Student: How does a binder cover a patch of leucines, isoleucine and phenylalanine when arginines and glutamates lie among them? That is the problem at this site on an anti-sigma factor antagonist from Amycolatopsis.

The target sequence is: MLIVDGDLDLHTAPAARQAIEAALSRRPRRLIVDLTHVQFLNSAGLEVLLAAHRKAAPHTDFRLVATTRTVFRPLQITGLHEQLIIHGSRSAAIATSAGTDDDSPARRPRPGH

The starting minibinder, 75 residues long, is: PPSLKELIEIVADAPRIYLEEGEDLAALLDERERFVREEVEDETHKSILLNFIKRLRGFKEEELKEALYYNGPNN

Predicted complex (target, then binder):
Amino acid sequence: MLIVDGDLDLHTAPAARQAIEAALSRRPRRLIVDLTHVQFLNSAGLEVLLAAHRKAAPHTDFRLVATTRTVFRPLQITGLHEQLIIHGSRSAAIATSAGTDDDSPARRPRPGH
Amino acid sequence: PPSLKELIEIVADAPRIYLEEGEDLAALLDERERFVREEVEDETHKSILLNFIKRLRGFKEEELKEALYYNGPNN
Repeated sequence: MLIVDGDLDLHTAPAARQAIEAALSRRPRRLIVDLTHVQFLNSAGLEVLLAAHRKAAPHTDFRLVATTRTVFRPLQITGLHEQLIIHGSRSAAIATSAGTDDDSPARRPRPGH
Repeated sequence: PPSLKELIEIVADAPRIYLEEGEDLAALLDERERFVREEVEDETHKSILLNFIKRLRGFKEEELKEALYYNGPNN
């Protein structure tokens, strides 16, 4: 899991991109980028997130945690939220499997988001 | 070629011009859509930008202000 603090904008995008690329180089099955503490997200930040998504595919399941309007709204305005898997909590991002709920067939939480 | 960031900002400049100068938003967006279709080679970038333009066409003024706030140059 990668937690981003502060802003995700033009000034911080290079550091965020480098951190995400380092995490992806380890070829995890899932990378969760937690944006809960991000105070501002703009077009530079959106570019970082899309590039991360594209670089993760197909091996790494790339997911975001977006809990505030300040983060979710810029994704929603551009429509980029339709390209990304976004959860309202860390627990949802950890528990949810791609296309299915979890590995327990006796209990079926809802798929995705 | 321009980055996705730069292209998002170019598209978001249409609501700025509409809100600040009173120019026709539909015409501003048509011009940007033509540019995206003709000049953007990355198909993922093109798809995102065309969808963003489509969304802007349906936005009310408050939503246009939000688009400018998040995706314009400086806010």

Tutor: In general, greasy surfaces pair with greasy side chains, while charges need water or a polar partner. This design meets the largely helical site with its first, third and fourth helices and a few loop residues. All the structures and binding effects we discuss are computed predictions, not measurements.

Student: What happens with F59Y? The binder's loop residue Phe59 rests against target Ile77.

Tutor: That mutation is expected to hurt. Tyr59 keeps the contact and hydrogen bonds to the Ile77 backbone, but binder Ile8 loses target Leu46, and binder Tyr70 loses Ile77. Accommodating the hydroxyl may disturb packing elsewhere.

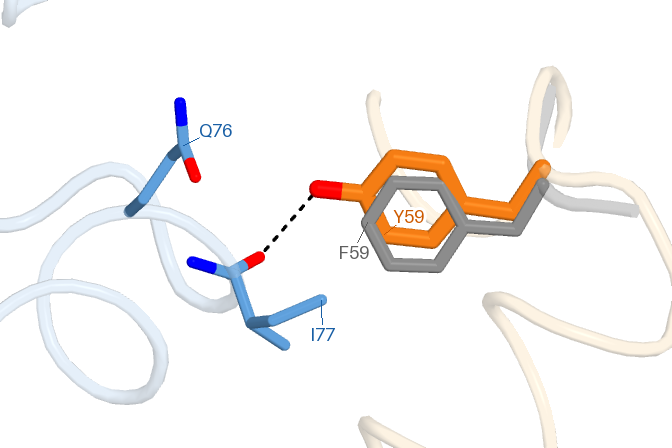
F59Y beside target Gln76 and Ile77, with the old side chain gray, the new one orange and target residues blue. In every panel, a dashed line is a polar contact in that particular model; the description keeps to bonds found in a majority of the models.

Student: And V11A? Val11, in the binder's first helix, has no consistent target contact.

Tutor: Predicted binding is sharply reduced, and no reliable bound arrangement emerges. Interface contacts don't explain this; perhaps valine supports the binder's own fold.

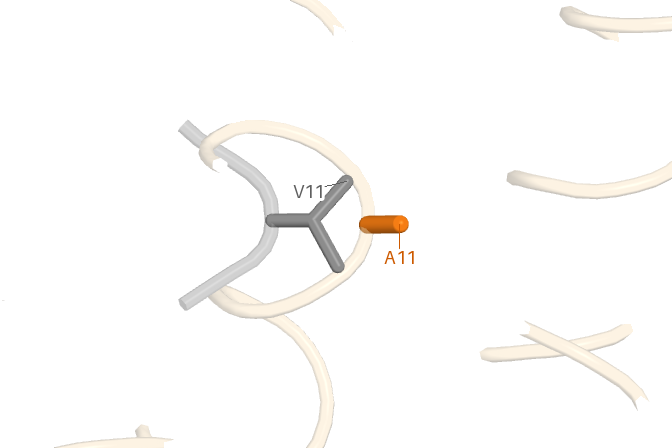
V11A, with no target residue near enough to be drawn.

Student: What about K5F? Binder Lys5 lies against target Leu10, Ser43, Ala44 and Glu47, with a backbone hydrogen bond to Glu47.

Tutor: It is expected to hurt badly, leaving the binder's placement uncertain. A rigid ring probably fits this partly polar spot less well than a flexible, positive chain near a glutamate.

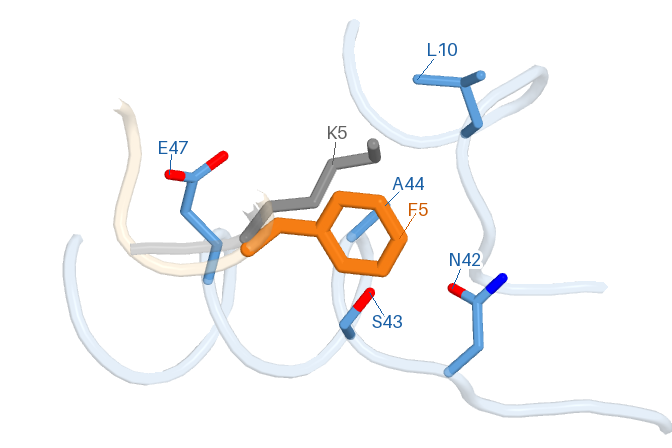
K5F laid onto the earlier design's pose, with target Leu10, Asn42, Ser43, Ala44 and Glu47.

Student: In the binder's third helix, Thr44 touches target Leu50 and Arg54. How does T44K fare?

Tutor: It is expected to reduce affinity greatly, so the starting design is still the running best. There is no trustworthy complex to inspect, but repulsion between lysine and Arg54 is plausible.

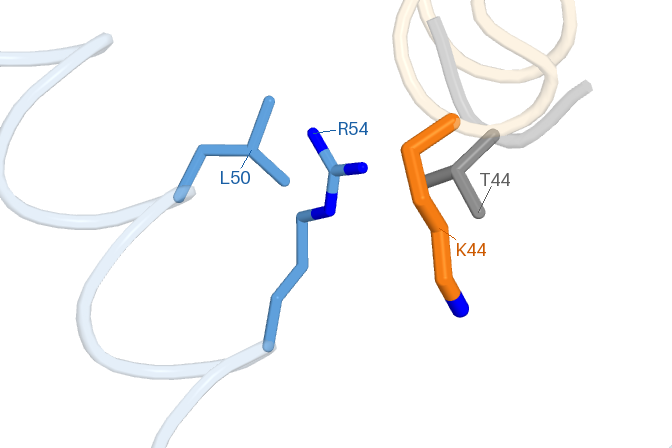
T44K near target Leu50 and Arg54.

Student: Next door, binder His45 hydrogen bonds to target Arg54. What does H45Y do?

Tutor: This step is expected to help, and it becomes the running best. Tyr45 trades that hydrogen bond for contact with target Leu50, while binder Ile8 loses target Leu46. A less polar side chain may suit the surface beside Leu50.

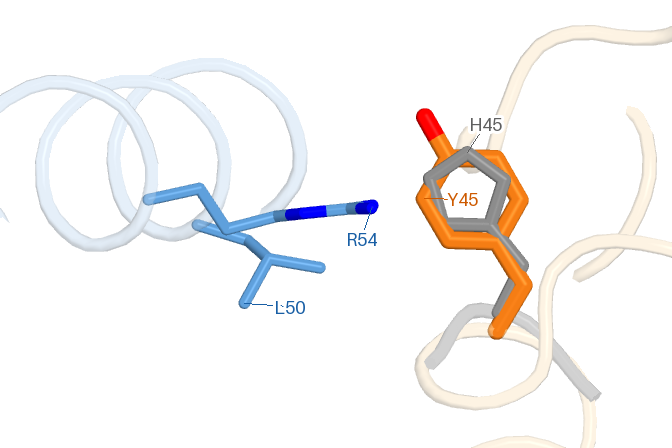
H45Y near target Leu50 and Arg54.

Student: With Tyr45 in place, what about R55H? Binder Arg55 hydrogen bonds to the backbone of target Gln76 and Ile77, touches Gly79 and forms a salt bridge with Glu82.

Tutor: Predicted binding is essentially unchanged, and Arg55 stays. Histidine keeps the backbone hydrogen bonds without the other contacts, suggesting that this salt bridge adds little.

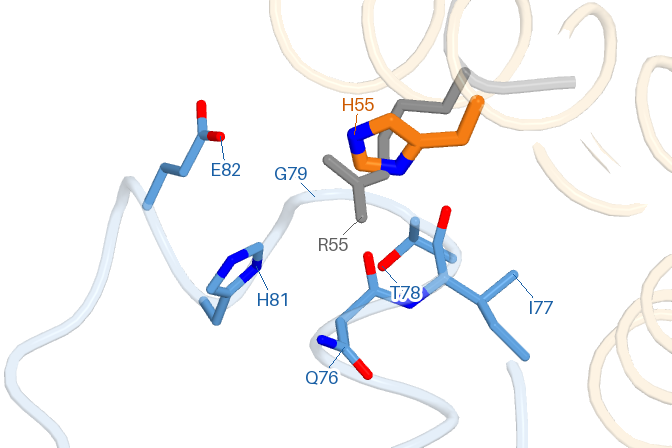
R55H with target Gln76, Ile77, Thr78, Gly79, His81 and Glu82.

Student: And E66T? Glu66, in the binder's fourth helix, forms salt bridges with target Arg69 and Arg73 and leans on Arg73 and Ile77.

Tutor: That is expected to hurt severely, and the binder has no convincing placement. Short, neutral threonine presumably cannot replace a carboxylate that reaches both arginines.

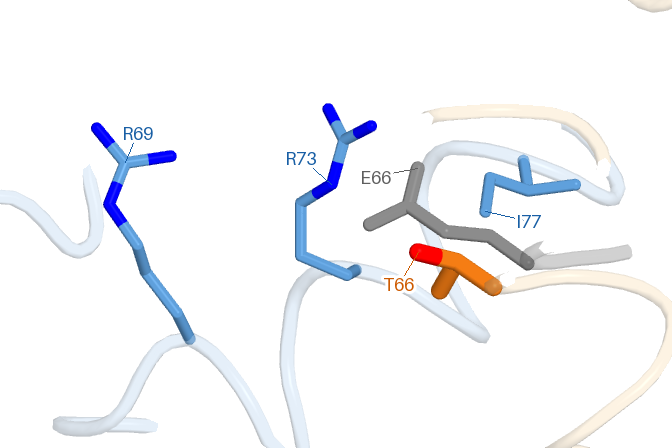
E66T with target Arg69, Arg73 and Ile77.

Student: Back in the first helix, binder Leu4 contacts target Glu47 and Leu50. What comes of L4F?

Tutor: It is expected to enhance affinity greatly, making L4F/H45Y the running best. Phe4 keeps those contacts, reaches target Leu46 and makes a backbone hydrogen bond to Glu47, though binder Thr44 loses Leu50. The larger ring probably covers the leucine patch more fully.

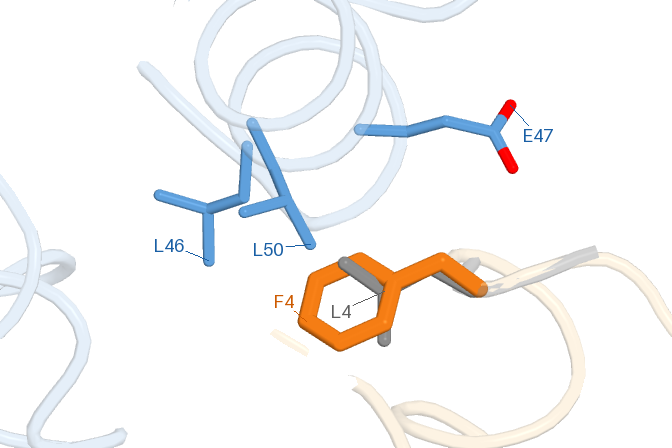
L4F with target Leu46, Glu47 and Leu50.

Student: What does F59L do where binder Phe59 meets target Ile77?

Tutor: Predicted binding is reduced, so Phe59 stays. Leu59 makes no lasting target contact, and binder Arg55 and Tyr70 lose their respective hydrogen bond and packing with Ile77. Leucine may be too short to hold this cluster together.

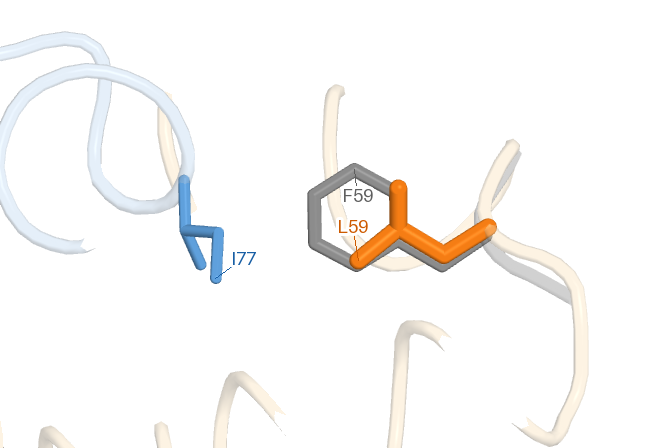
F59L beside target Ile77.

Student: How about N71F? Asn71, in the binder's fourth helix, only grazes target Asn42, Ser43, Leu46, Ile77 and Thr78.

Tutor: Predicted binding is improved, and the running best becomes L4F/H45Y/N71F. Phe71 settles against all of those and target Pro74. Binder Glu9 also gains packing with target Ser43, and binder Tyr70 with target Thr70. The ring seems to fill a hollow that asparagine leaves mostly empty.

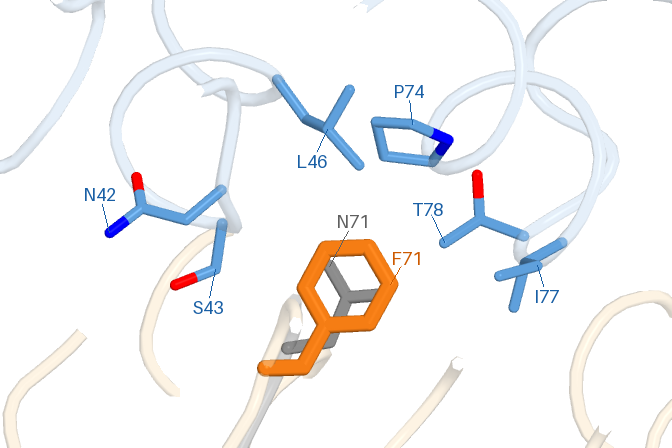
N71F with target Asn42, Ser43, Leu46, Pro74, Ile77 and Thr78.

Student: Binder Thr44 now touches just target Arg54. What about T44I?

Tutor: Predicted binding is about the same, so Thr44 remains. Isoleucine also lies against Arg54, while binder Tyr70 loses target Thr70. Set beside lysine, this suggests that a neutral, branched side chain is acceptable with or without a hydroxyl.

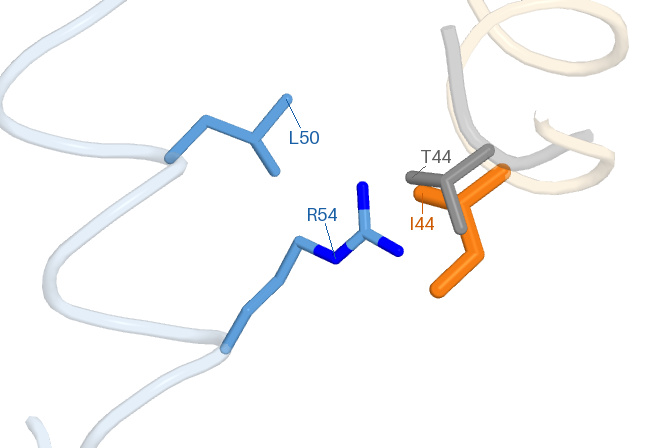
T44I near target Leu50 and Arg54.

Student: And Y70F? Binder Tyr70 sits among target Phe40, Thr70, Arg73, Pro74 and Ile77.

Tutor: It is expected to make little difference and is not carried forward. Phenylalanine keeps all those contacts, so the ring probably does the work.

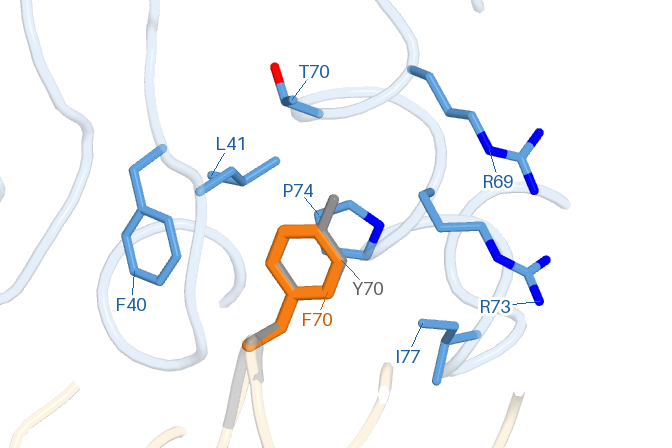
Y70F with target Phe40, Leu41, Arg69, Thr70, Arg73, Pro74 and Ile77.

Student: What about E66M? Binder Glu66 still pairs with target Arg69 and Arg73 and lies along the latter.

Tutor: Predicted binding is greatly reduced. Methionine touches target Arg73 and Ile77 but forms no salt bridges. Binder Phe4, Lys5 and Ile8 also lose packing with target Leu46, Glu47 and Thr78, respectively. Both neutral replacements do poorly, which points to the negative charge as the feature that matters.

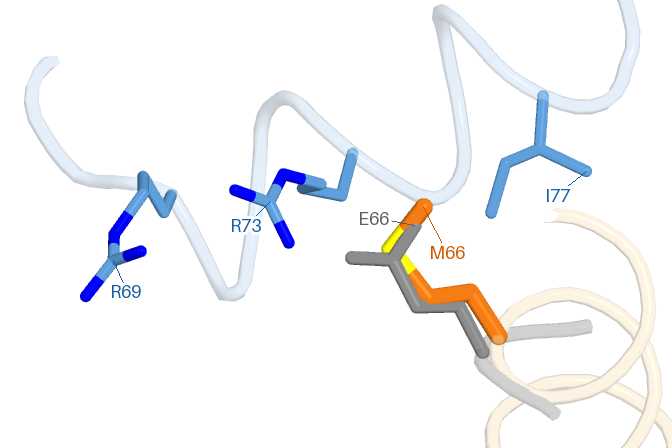
E66M with target Arg69, Arg73 and Ile77.

Student: Binder Glu9, in the first helix, touches target Ser43 and hydrogen bonds to it. How does E9N compare?

Tutor: Predicted binding is effectively unchanged, and Glu9 stays. Asparagine gives up the packing but keeps the hydrogen bond, so a neutral polar group appears sufficient here.

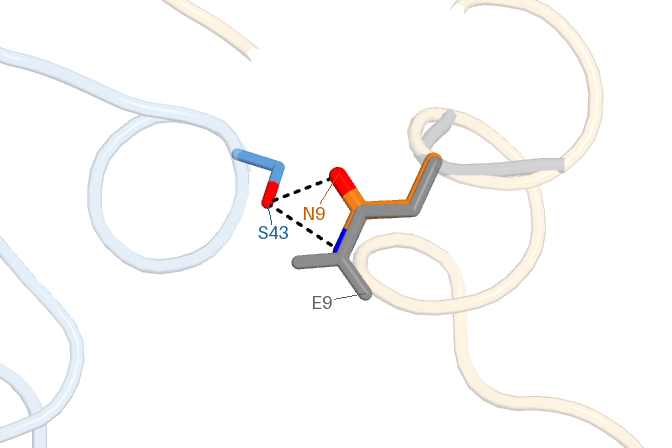
E9N beside target Ser43.

Student: What happens with A67Y? Ala67, in the binder's fourth helix, just brushes target Ile77.

Tutor: This step is expected to reduce affinity sharply. Tyr67 makes fuller contact with Ile77, but binder Glu63 loses its salt bridge to target Arg73, binder Glu66 its packing against that arginine, and binder Tyr69 its contact with target Phe40. The bulky ring may wedge the helix out of position.

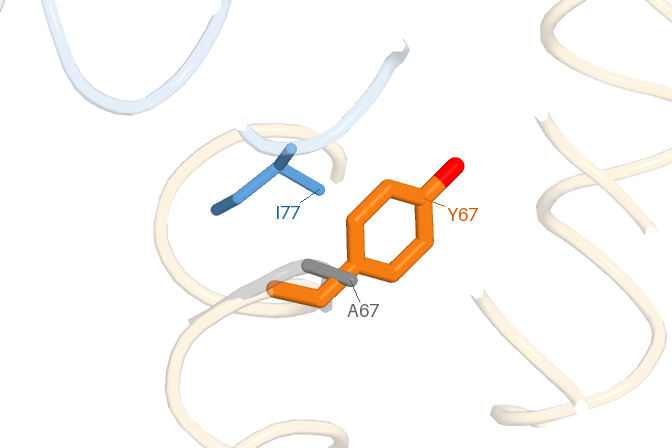
A67Y beside target Ile77.

Student: And A67V, from that same alanine at the edge of target Ile77?

Tutor: It is expected neither to help nor to hurt, so Ala67 remains. Valine still hardly reaches Ile77, and binder Tyr70 loses target Thr70. There seems to be room for modest extra bulk, but no reward.

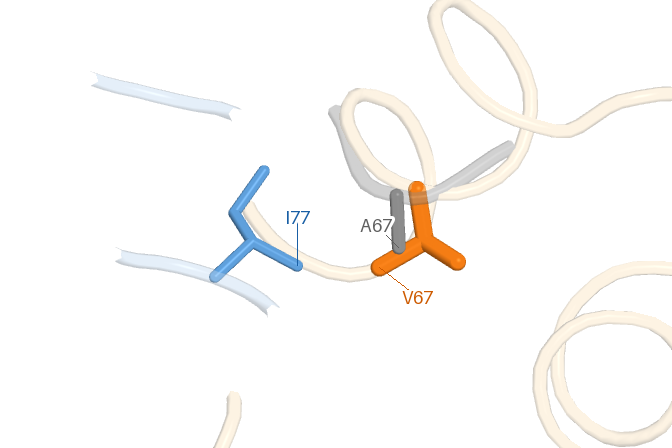
A67V beside target Ile77.

Student: How does F59M fare, given binder Phe59's contact with target Ile77?

Tutor: Predicted binding holds about level, and the running best keeps Phe59. Methionine maintains the contact, and binder Glu66 now touches Ile77 too. Taken with leucine and tyrosine, this suggests that the position needs nonpolar reach, with or without a ring.

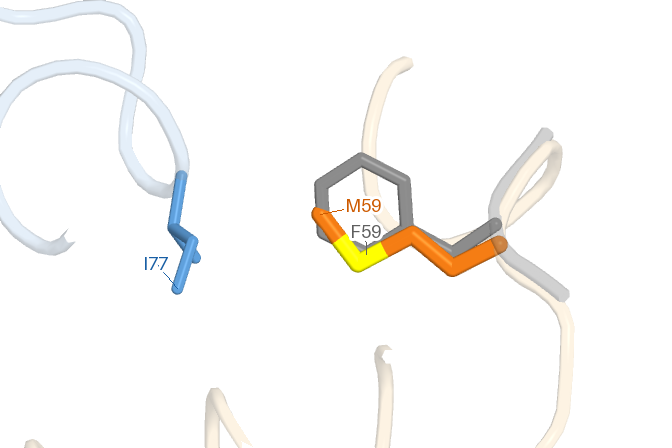
F59M beside target Ile77.

Student: What about Y45L? Binder Tyr45 rests on target Leu50.

Tutor: Expected affinity is much the same, so Tyr45 stays. Leucine only skims target Leu50 and Arg54, and binder Tyr70 loses target Thr70. Close packing against Leu50 therefore doesn't fully explain the earlier gain; replacing histidine may itself matter.

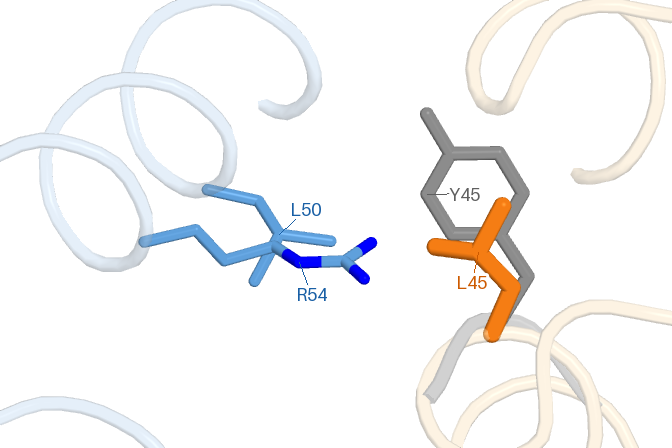
Y45L near target Leu50 and Arg54.

Student: And A67S, where binder Ala67 makes its glancing contact with target Ile77?

Tutor: Predicted binding is practically unchanged, and alanine is retained. Serine's contact is just as faint, which suggests that size matters more than polarity here.

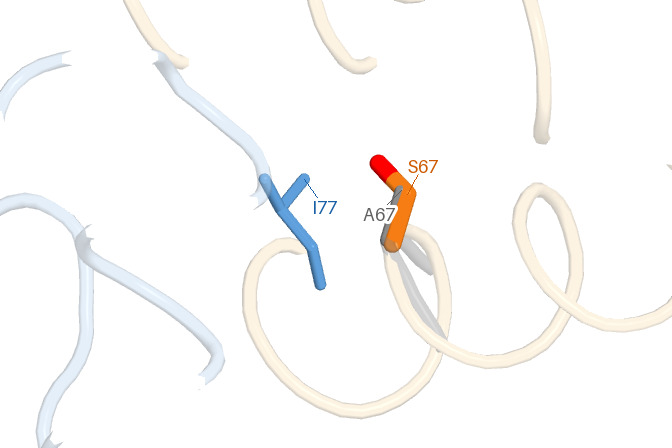
A67S beside target Ile77.

Student: Which design is best overall?

Tutor: It is L4F/H45Y/N71F, whose predicted binding is greatly improved over the start, with a confidently modelled interface.

Its sequence is: PPSFKELIEIVADAPRIYLEEGEDLAALLDERERFVREEVEDETYKSILLNFIKRLRGFKEEELKEALYYFGPNN

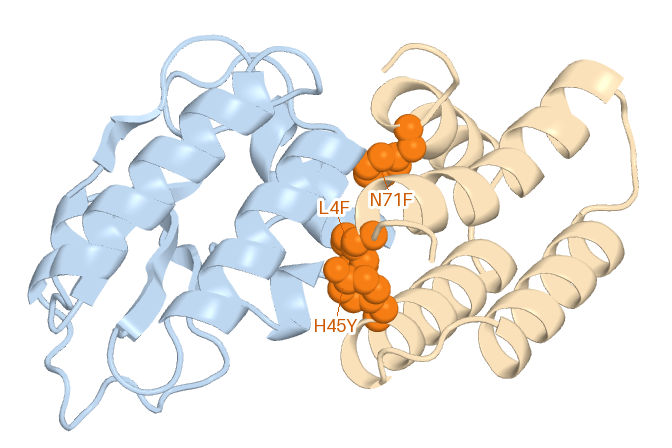
The whole final complex, with the target pale blue, the binder pale orange and the side chains changed by L4F/H45Y/N71F as orange spheres.

Student: So what does this target want from a binder?

Tutor: The predictions favor aromatic rings where the target's hydrophobic surface is incompletely covered: binder Phe4 over target Leu46 and Leu50, and binder Phe71 among target Leu46, Pro74 and Ile77. Around Ile77, they also favor tyrosine or phenylalanine at binder position 70, and phenylalanine or methionine at 59. Tyrosine or leucine serves at 45. Binder Ile48 and Phe52 add hydrophobic contact, although no step tests them.

The clearest charge preference is for binder Glu66 facing target Arg69 and Arg73. Binder positions 9 and 55 appear more forgiving, accepting asparagine and histidine, respectively, with their hydrogen bonds intact.

Elsewhere on the binder, the predictions favor keeping Lys5 and Val11, a neutral residue at 44 and a small one at 67. They argue against lysine beside target Arg54, a neutral residue at binder position 66, tyrosine or leucine at 59, and bulky rings at 5 or 67. A larger side chain seems to pay off where it fills available space while leaving the neighbouring interactions largely in place.